# Tuning an antibody against phosphoribosylglycinamide formyltransferase

The target is a protein from the Terrabacteria group annotated as phosphoribosylglycinamide formyltransferase; the sequence used may be a single domain of it. The site spans helices, their connecting loops and a short strand.

Target sequence: MSVRTSIKTLLLQENMTLTELAKIATETTGKQYTVDSLSRKLQNETMKFNEAEMLIKCIGYKINFEKTDKF

Starting antibody Fv: VH: QVQLVQSGSEVKKPGASVKVSCKASGYTEGFSRISWVRQAPGQGLEWMGWIRPTNGNTKYGNNLQGRVTVTTDTSTATAYMEVRSLTSDDTAVYYCARFDFFSSGNYDDVWGQGTLVTVSS VL: DVVMTQSPLSLPVTLGQPASISCRSSQSDPLNGITPPLNWFQQRPGQSPRRLIYKDEDRDSGVPDRFSGSGSGTTFTLKISRVEAEDVGIYYCMQHLFGIETFGQGTKVEIK

Predicted complex (target, then binder):
């Protein structure tokens, strides 16, 4: 599941709009987020991992990372 | 400081409806959900639903089978919760609450004082 | 449907000793590496509930540092490092998943 699909799934299930996500993200980071900027990033898959993680946290979730030892 | 003040206790007969109010004082933020949680005597907490005041979006628990309606009146900063077709199993203390889990994290939870609804013949 | 299972349901403790409460979610990995937040609430006798921990391990403001949350996956723990008389009450875990808020059954903490 891509980051874009995960964020869209969470928004749908939480009954949260892009307007609300943009508002929360702007207040959390101090960086201006708009519906247009988020929509473009989600459509074009240009979102960096750190930004996607921040958005998932704005919705109230977190990403778990598992440590992998390769020999 | 934000407070949630609920309407007073009620005694109802089976089959009636009850509508509990939850007025916010000092509360101005539009991100939070107002959740409704009930607690039957000697029992645990049971989530009933929430409303997001900024857009009116709601979510409900399945345990009440469509008998619950949650609304807001933003002009009075008041949320309402109505339970229809009451039975004795609906006897409980009903709480409204705001508990924010967003990453902005600046908002401690706020609970109303609770409203006892007693359903008896 | 998510089920949150707490253990133990009754926890008699000695003042000044540690206490530990476990909470298990029936939902293991609903979003393949994205986990829903878990919260802990305290309800003192005759009072409304109060959140202690949000997002698994973050303390709300004013919550004493003797309270800590931990866990991963489906198993979560609330610890009280040294129980005080004011800690008597019922403790609930709650997971928020897809807009549904599911409480555990509660753990009654009493001084023995």
């Amino acid at each position: 599941m891509s980051v874009r699909t995960s964020i869209k799934t969470l928004l749908l299930q939480e009954n949260m709009t892009l307007t609300e996500l943009a508002k929360i993200a702007t207040e959390t980071t101090g960086k201006q987020y708009t519906v247009d900027s988020l929509s473009r990033k989600l459509q074009n898959e240009t979102m960096k991992f750190n930004e996607a993680e921040m958005l998932i946290k704005c919705i109230g979730y977190k990403i778990n990372f598992e440590k992998t030892d390769k020999f | 400081q934000v407070q949630l003040v609920q309407s007073g206790s009620e005694v109802k007969k089976p089959g009636a409806s009850v509508k509990v109010s939850c007025k916010a004082s000092g509360y101005t933020e539009g991100f939070s959900r107002i959740s409704w949680v009930r607690q039957a005597p000697g029992q645990g907490l049971e989530w009933m639903g929430w409303i997001r005041p900024t857009n009116g979006n709601t979510k409900y628990g399945n345990n009440l089978q469509g008998r619950v309606t949650v609304t807001t009146d933003t002009s009075t900063a008041t949320a309402y919760m109505e339970v229809r077709s009451l039975t004795s199993d609906d006897t409980a203390v009903y709480y409204c609450a705001r508990f924010d889990f967003f990453s902005s994290g600046n908002y401690d939870d706020v609970w109303g004082q609770g409203t006892l609804v007693t359903v008896s013949s | 449907d998510v089920v949150m299972t707490q253990s133990p349901l009754s926890l008699p403790v000695t003042l000044g000793q540690p206490a530990s409460i476990s909470c298990r979610s029936s939902q293991s990995d609903p979003l393949n590496g994205i986990t829903p937040p878990l919260n802990w609430f305290q309800q003192r006798p005759g009072q409304s509930p109060r959140r202690l921990i949000y997002k698994d391990e973050d303390r709300d403001s004013g919550v004493p540092d003797r309270f800590s949350g931990s866990g991963s996956g489906t198993t979560f723990t609330l610890k009280i490092s040294r129980v005080e008389a004011e800690d008597v009450g019922i403790y609930y875990c709650m997971q928020h998943l897809f807009g549904i808020e599911t409480f555990g059954q509660g753990t009654k903490v009493e001084i023995k």

All structures and binding effects described here are computed predictions, and nothing has been measured. Numbering runs sequentially along each chain rather than following an antibody scheme. Antibody residues are labelled heavy or light, and each variant is compared with the template, the best design so far.

## 1. Heavy S to T at position 104

This CDR-H3 variant ranks about the same as the starting design, which remains the template. The serine only grazes target T28, and threonine finds no lasting partner, so little seems to be at stake.

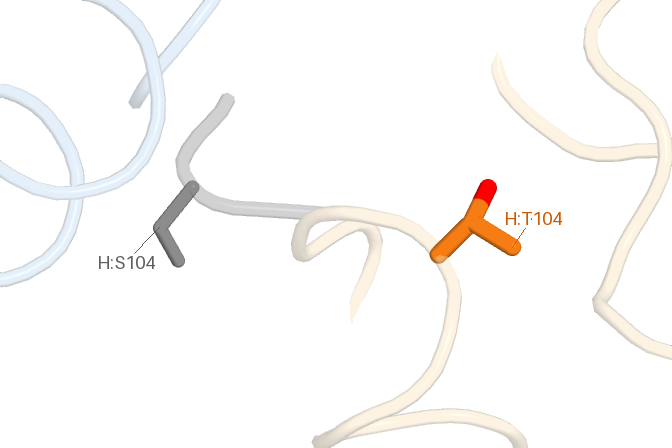
Heavy S to T at position 104, with the old binder laid onto the new pose, the old side chain gray and the new orange; target residues, blue in the close-ups, are too distant to appear. The close-ups each come from a single predicted structure, whose polar contacts are dashed; the description keeps to bonds found in a majority of the models.

## 2. Heavy K to R at position 59

The ranking holds steady, and the template keeps lysine. Both of these long, positive side chains hydrogen-bond from CDR-H2 to the backbone of target Q13, and they appear interchangeable for that job.

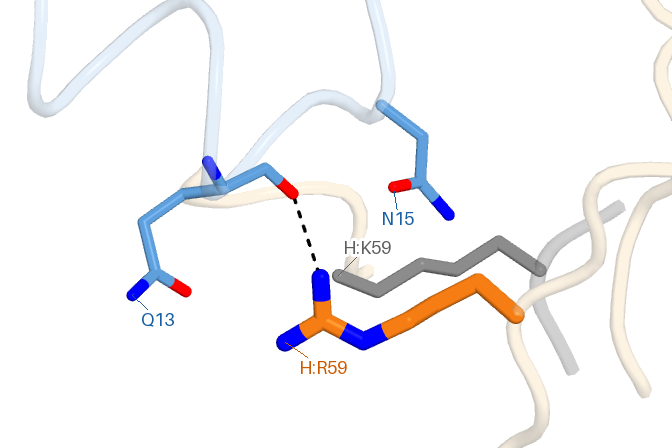
Heavy K to R at position 59, with target Q13 and N15.

## 3. Light H to N at position 96

This variant ranks better and becomes the template. In CDR-L3, histidine both rests against target E14 and hydrogen-bonds to it; asparagine keeps just the bond. Meanwhile, heavy W50 settles against that glutamate and heavy R52 forms a salt bridge with it. The smaller side chain may let the heavy chain gather more closely around the acid.

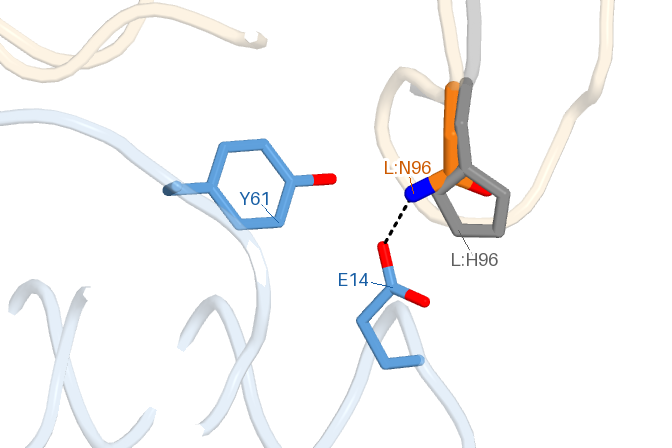
Light H to N at position 96, with target E14 and Y61.

## 4. Mutations at heavy 29 and 103, light 37 and 98

The heavy chain takes E to F at position 29 and S to E at position 103; the light takes P to F at position 37 and F to L at position 98. By the model, the combination is more likely to bind, and all four mutations enter the template.

Where proline only brushes target G60 and Y61, light F37 lies against target K57, G60, Y61 and K62. It also bonds backbone to backbone with target G60, plausibly using the amide hydrogen that proline lacks. Light L98 gives up target L10 but still touches target Q13 and bonds through its backbone to target Y61.

Heavy F29 has no stable contact, but the mutation removes a negative charge near target E27. Heavy E103 retains serine's backbone bond to target K57 and adds packing against that residue and target T28. Elsewhere, heavy R52 moves its salt bridge from target E14 to E20, heavy N55 and N57 lose hydrogen bonds, and light N96 gains one to target Y61. This variant alone cannot apportion the credit.

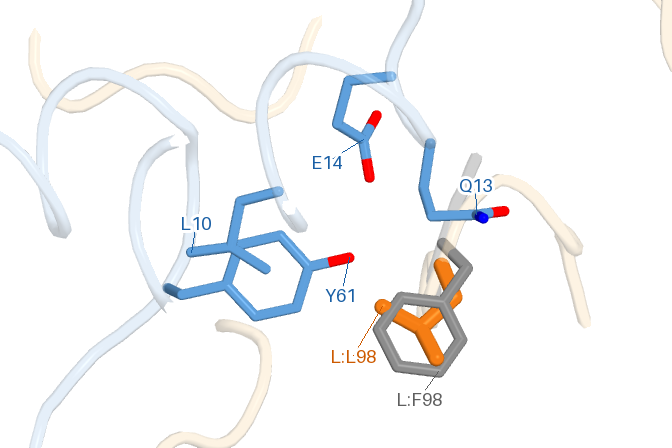
Light F to L at position 98, with target L10, Q13, E14 and Y61.

## 5. Heavy R to K at position 52

Lysine ranks better and is carried forward. Like arginine, it forms a salt bridge with target E20, leans on target N15 and bonds to that residue's backbone, though the bond to the backbone of target E14 disappears. New hydrogen bonds link heavy N55 to target N15 and heavy Y107 to target K23. Lysine's smaller charged tip may help the surrounding loops settle.

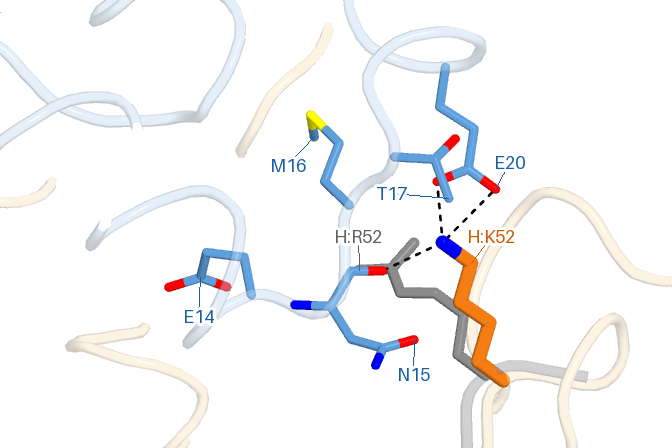
Heavy R to K at position 52, with target E14, N15, M16, T17 and E20.

## 6. Light L to F at position 98

Restoring phenylalanine leaves the ranking essentially unchanged, so leucine stays. Either residue sits against target Q13 and uses its backbone to bond with target E14 and Y61. This position probably contributes little to the gain in variant 4.

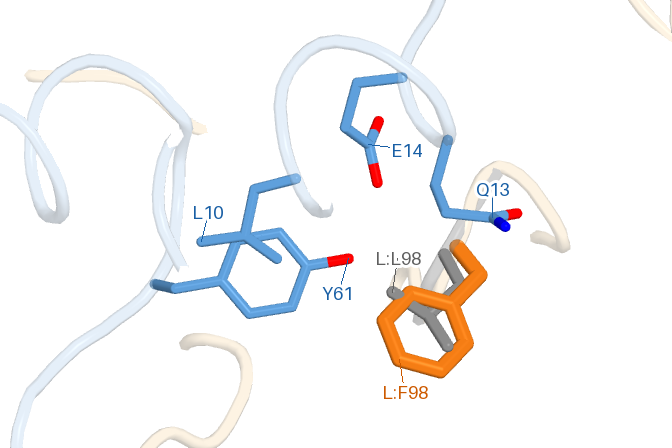
Light L to F at position 98, with target L10, Q13, E14 and Y61.

## 7. Heavy F to E at position 29

This reversion ranks level with the template, which keeps phenylalanine. That ring has no consistent partner, and glutamate merely skims target K23. Heavy Y107 loses its hold on target E27 at no evident cost. Removing this charge therefore seems unlikely to explain variant 4 either.

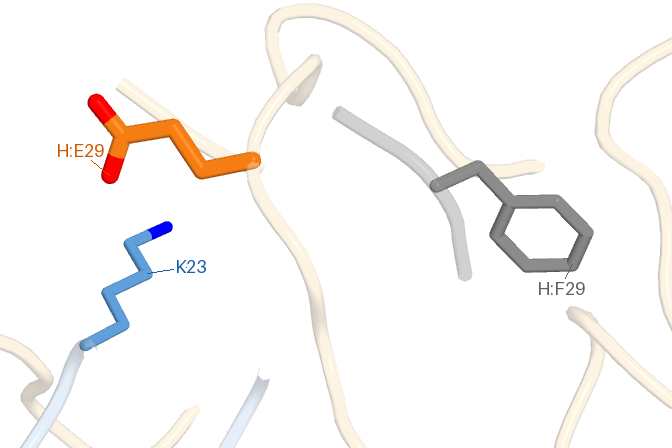
Heavy F to E at position 29, with target K23 and the old binder laid onto the new pose.

## 8. Heavy N to D at position 55

The model finds this variant about as likely to bind, and asparagine is retained. Aspartate has nearly the same shape and preserves the hydrogen bond to target N15. Heavy K52 and Y107 shed some contacts while heavy E103 gains packing against target C58, with no clear net effect.

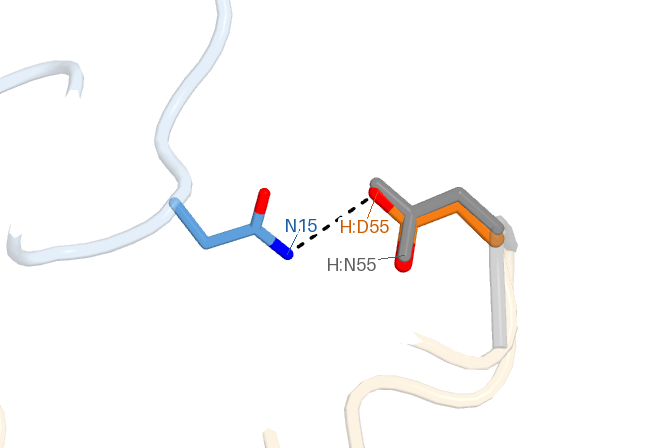
Heavy N to D at position 55, with target N15.

## 9. Light G to Q at position 33

Glutamine ranks far worse and is dropped. The CDR-L1 glycine bonds backbone to backbone with target N64, but the variant cannot be placed reliably, so its contacts offer no explanation. Glycine fits tight spaces and adopts unusual backbone angles; either property might matter here.

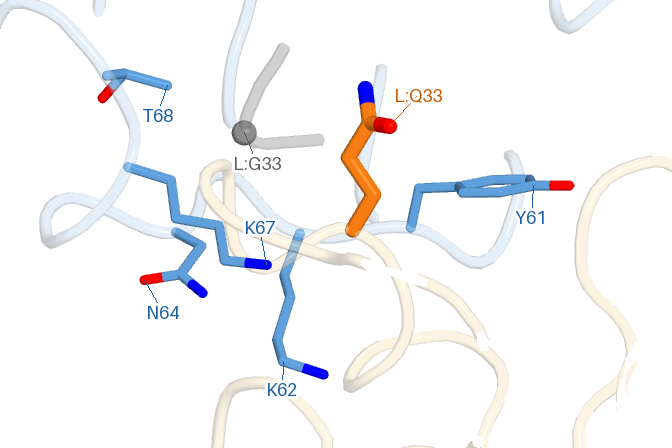
Light G to Q at position 33, laid onto the template's pose, with target Y61, K62, N64, K67 and T68.

## 10. Light L to E at position 31

By the model, binding becomes less likely, so leucine stays. It nestles against the hydrophobic target residues M1 and L10, whereas glutamate makes no persistent contact. A carboxylate is costly to remove from water, and this greasy patch probably offers nothing in return.

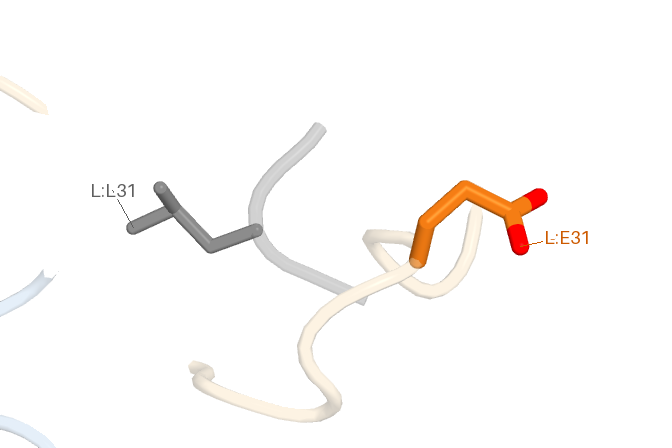
Light L to E at position 31, with the old binder laid onto the new pose and no target residue near enough to draw.

## 11. Light F to S at position 37

This variant ranks far worse, and the template keeps phenylalanine. Serine preserves the backbone bond to target G60 and even adds a side-chain bond there, yet the ring's packing across target K57, G60, Y61 and K62 vanishes. Neighbouring light P36 also loses its bond to target K62. Extra hydrogen bonding apparently cannot replace the broad ring, making light F37 the likeliest source of the gain in variant 4.

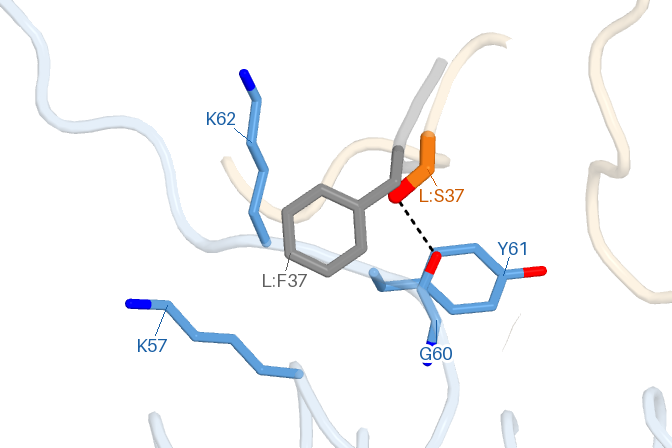
Light F to S at position 37, with target K57, G60, Y61 and K62.

## 12. Mutations at heavy 52 and 55, light 33 and 96

Heavy K to R at position 52 and N to K at position 55 accompany light G to N at position 33 and N to I at position 96. Together they rank worse, and none is kept.

Heavy R52 maintains the salt bridge to target E20 but shifts its packing from target N15 to M16. Heavy K55 rests on target T17, giving up the bond to target N15. Light N33 preserves the backbone bond to target N64, while nonpolar light I96 loses the hydrogen bond to target E14. Heavy Y107 also releases target K23 and E27, although heavy W50, N57 and T58 gain contacts. Earlier variants cast suspicion on heavy 52 and light 33, but the blame cannot be divided.

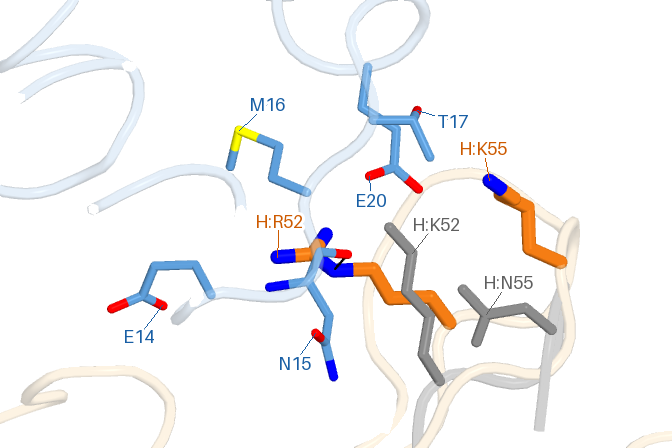
Heavy K to R at position 52 and N to K at position 55, with target E14, N15, M16, T17 and E20.

## 13. Mutations at heavy 59, light 36, 98 and 99

Heavy K to I at position 59 joins light P to L at position 36, L to I at position 98 and G to N at position 99. The model makes this variant far less likely to bind, and the template stands.

In the template, heavy K59 bonds to target Q13, light P36 engages target Y61 and K62, and the backbones of light L98 and G99 bond to target E14. No trustworthy arrangement emerges for the variant. The light loops may be reshaped, but the cause remains unresolved.

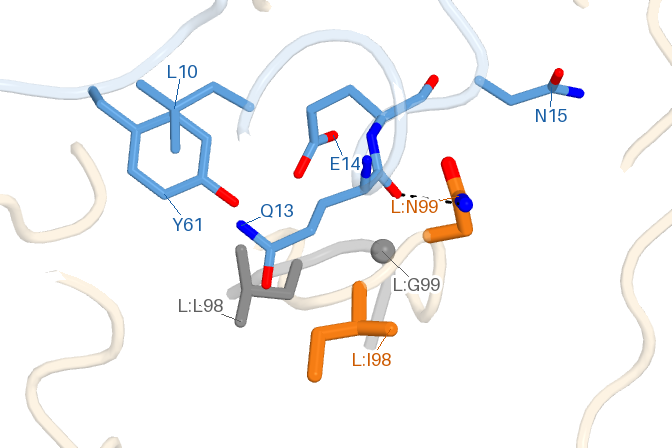
Light G to N at position 99 and L to I at position 98, with target L10, Q13, E14, N15 and Y61.

## 14. Heavy E to D at position 103

Shortening the acid makes no real difference to the ranking, and glutamate remains. In this template it only brushes target T28 and C58, while aspartate brushes C58 alone. Such marginal contact suggests that side-chain length matters little here.

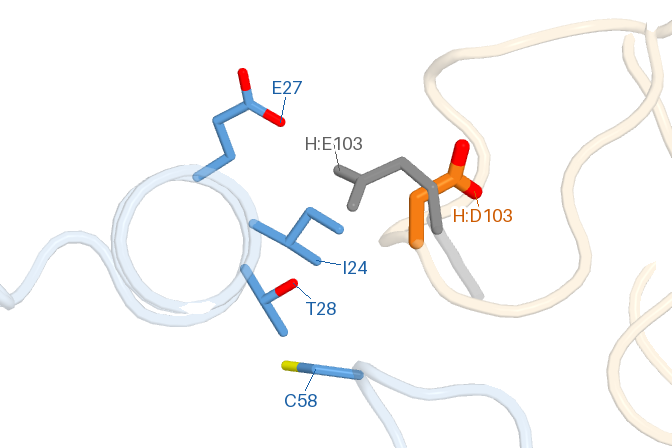
Heavy E to D at position 103, with target I24, E27, T28 and C58.

## 15. Light G to L at position 33

Leucine ranks worse, so glycine stays. The leucine backbone still bonds to target N64, but the backbone-to-backbone pairing is gone. Since polar glutamine and nonpolar leucine both lose ground, size or backbone freedom probably matters more than polarity.

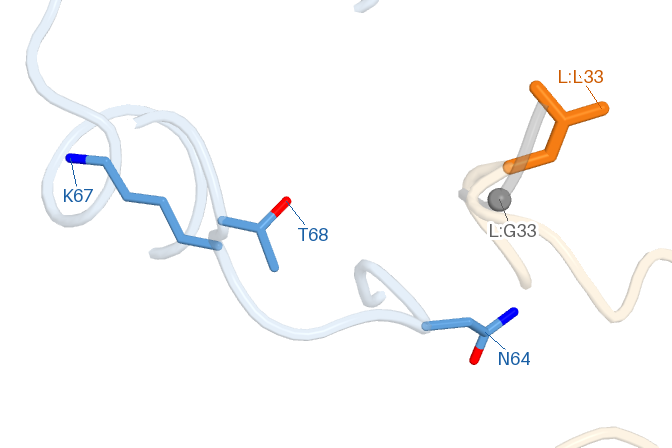
Light G to L at position 33, with target N64, K67 and T68.

## The final design

The best design is variant 5: VH: QVQLVQSGSEVKKPGASVKVSCKASGYTFGFSRISWVRQAPGQGLEWMGWIKPTNGNTKYGNNLQGRVTVTTDTSTATAYMEVRSLTSDDTAVYYCARFDFFESGNYDDVWGQGTLVTVSS VL: DVVMTQSPLSLPVTLGQPASISCRSSQSDPLNGITPFLNWFQQRPGQSPRRLIYKDEDRDSGVPDRFSGSGSGTTFTLKISRVEAEDVGIYYCMQNLLGIETFGQGTKVEIK

Its heavy chain carries E to F at position 29, R to K at position 52 and S to E at position 103. Its light chain carries P to F at position 37, H to N at position 96 and F to L at position 98. It ranks far better than the start, with moderate confidence in the predicted interface.

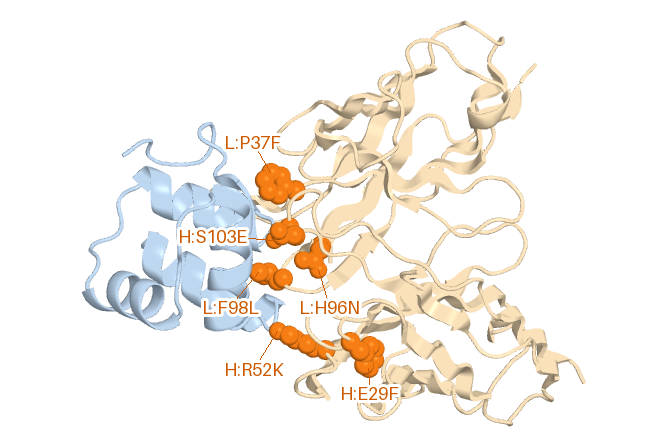
The final complex, with the target pale blue, the binder pale orange and side chains that differ from the start as orange spheres.

## What this target wants

Along the target's strand, the predictions favor a CDR-L1 that combines backbone pairing with close packing: a broad ring at light 37 and glycine at light 33. Nearby, they prefer hydrophobic leucine at light 31 against target M1 and L10.

Around target E14, N15 and E20, they favor polar partners, particularly asparagine at light 96 and lysine at heavy 52. Salt bridges from heavy R33 to target E14 and light D56 to target K62 appear in both the starting and final models, though neither is tested.

Heavy 29, 55, 59, 103 and 104 and light 98 tolerate the single mutations tried. The predictions argue against adding a side chain at light 33, placing an acid at light 31, or trading the ring at light 37 for a small polar group.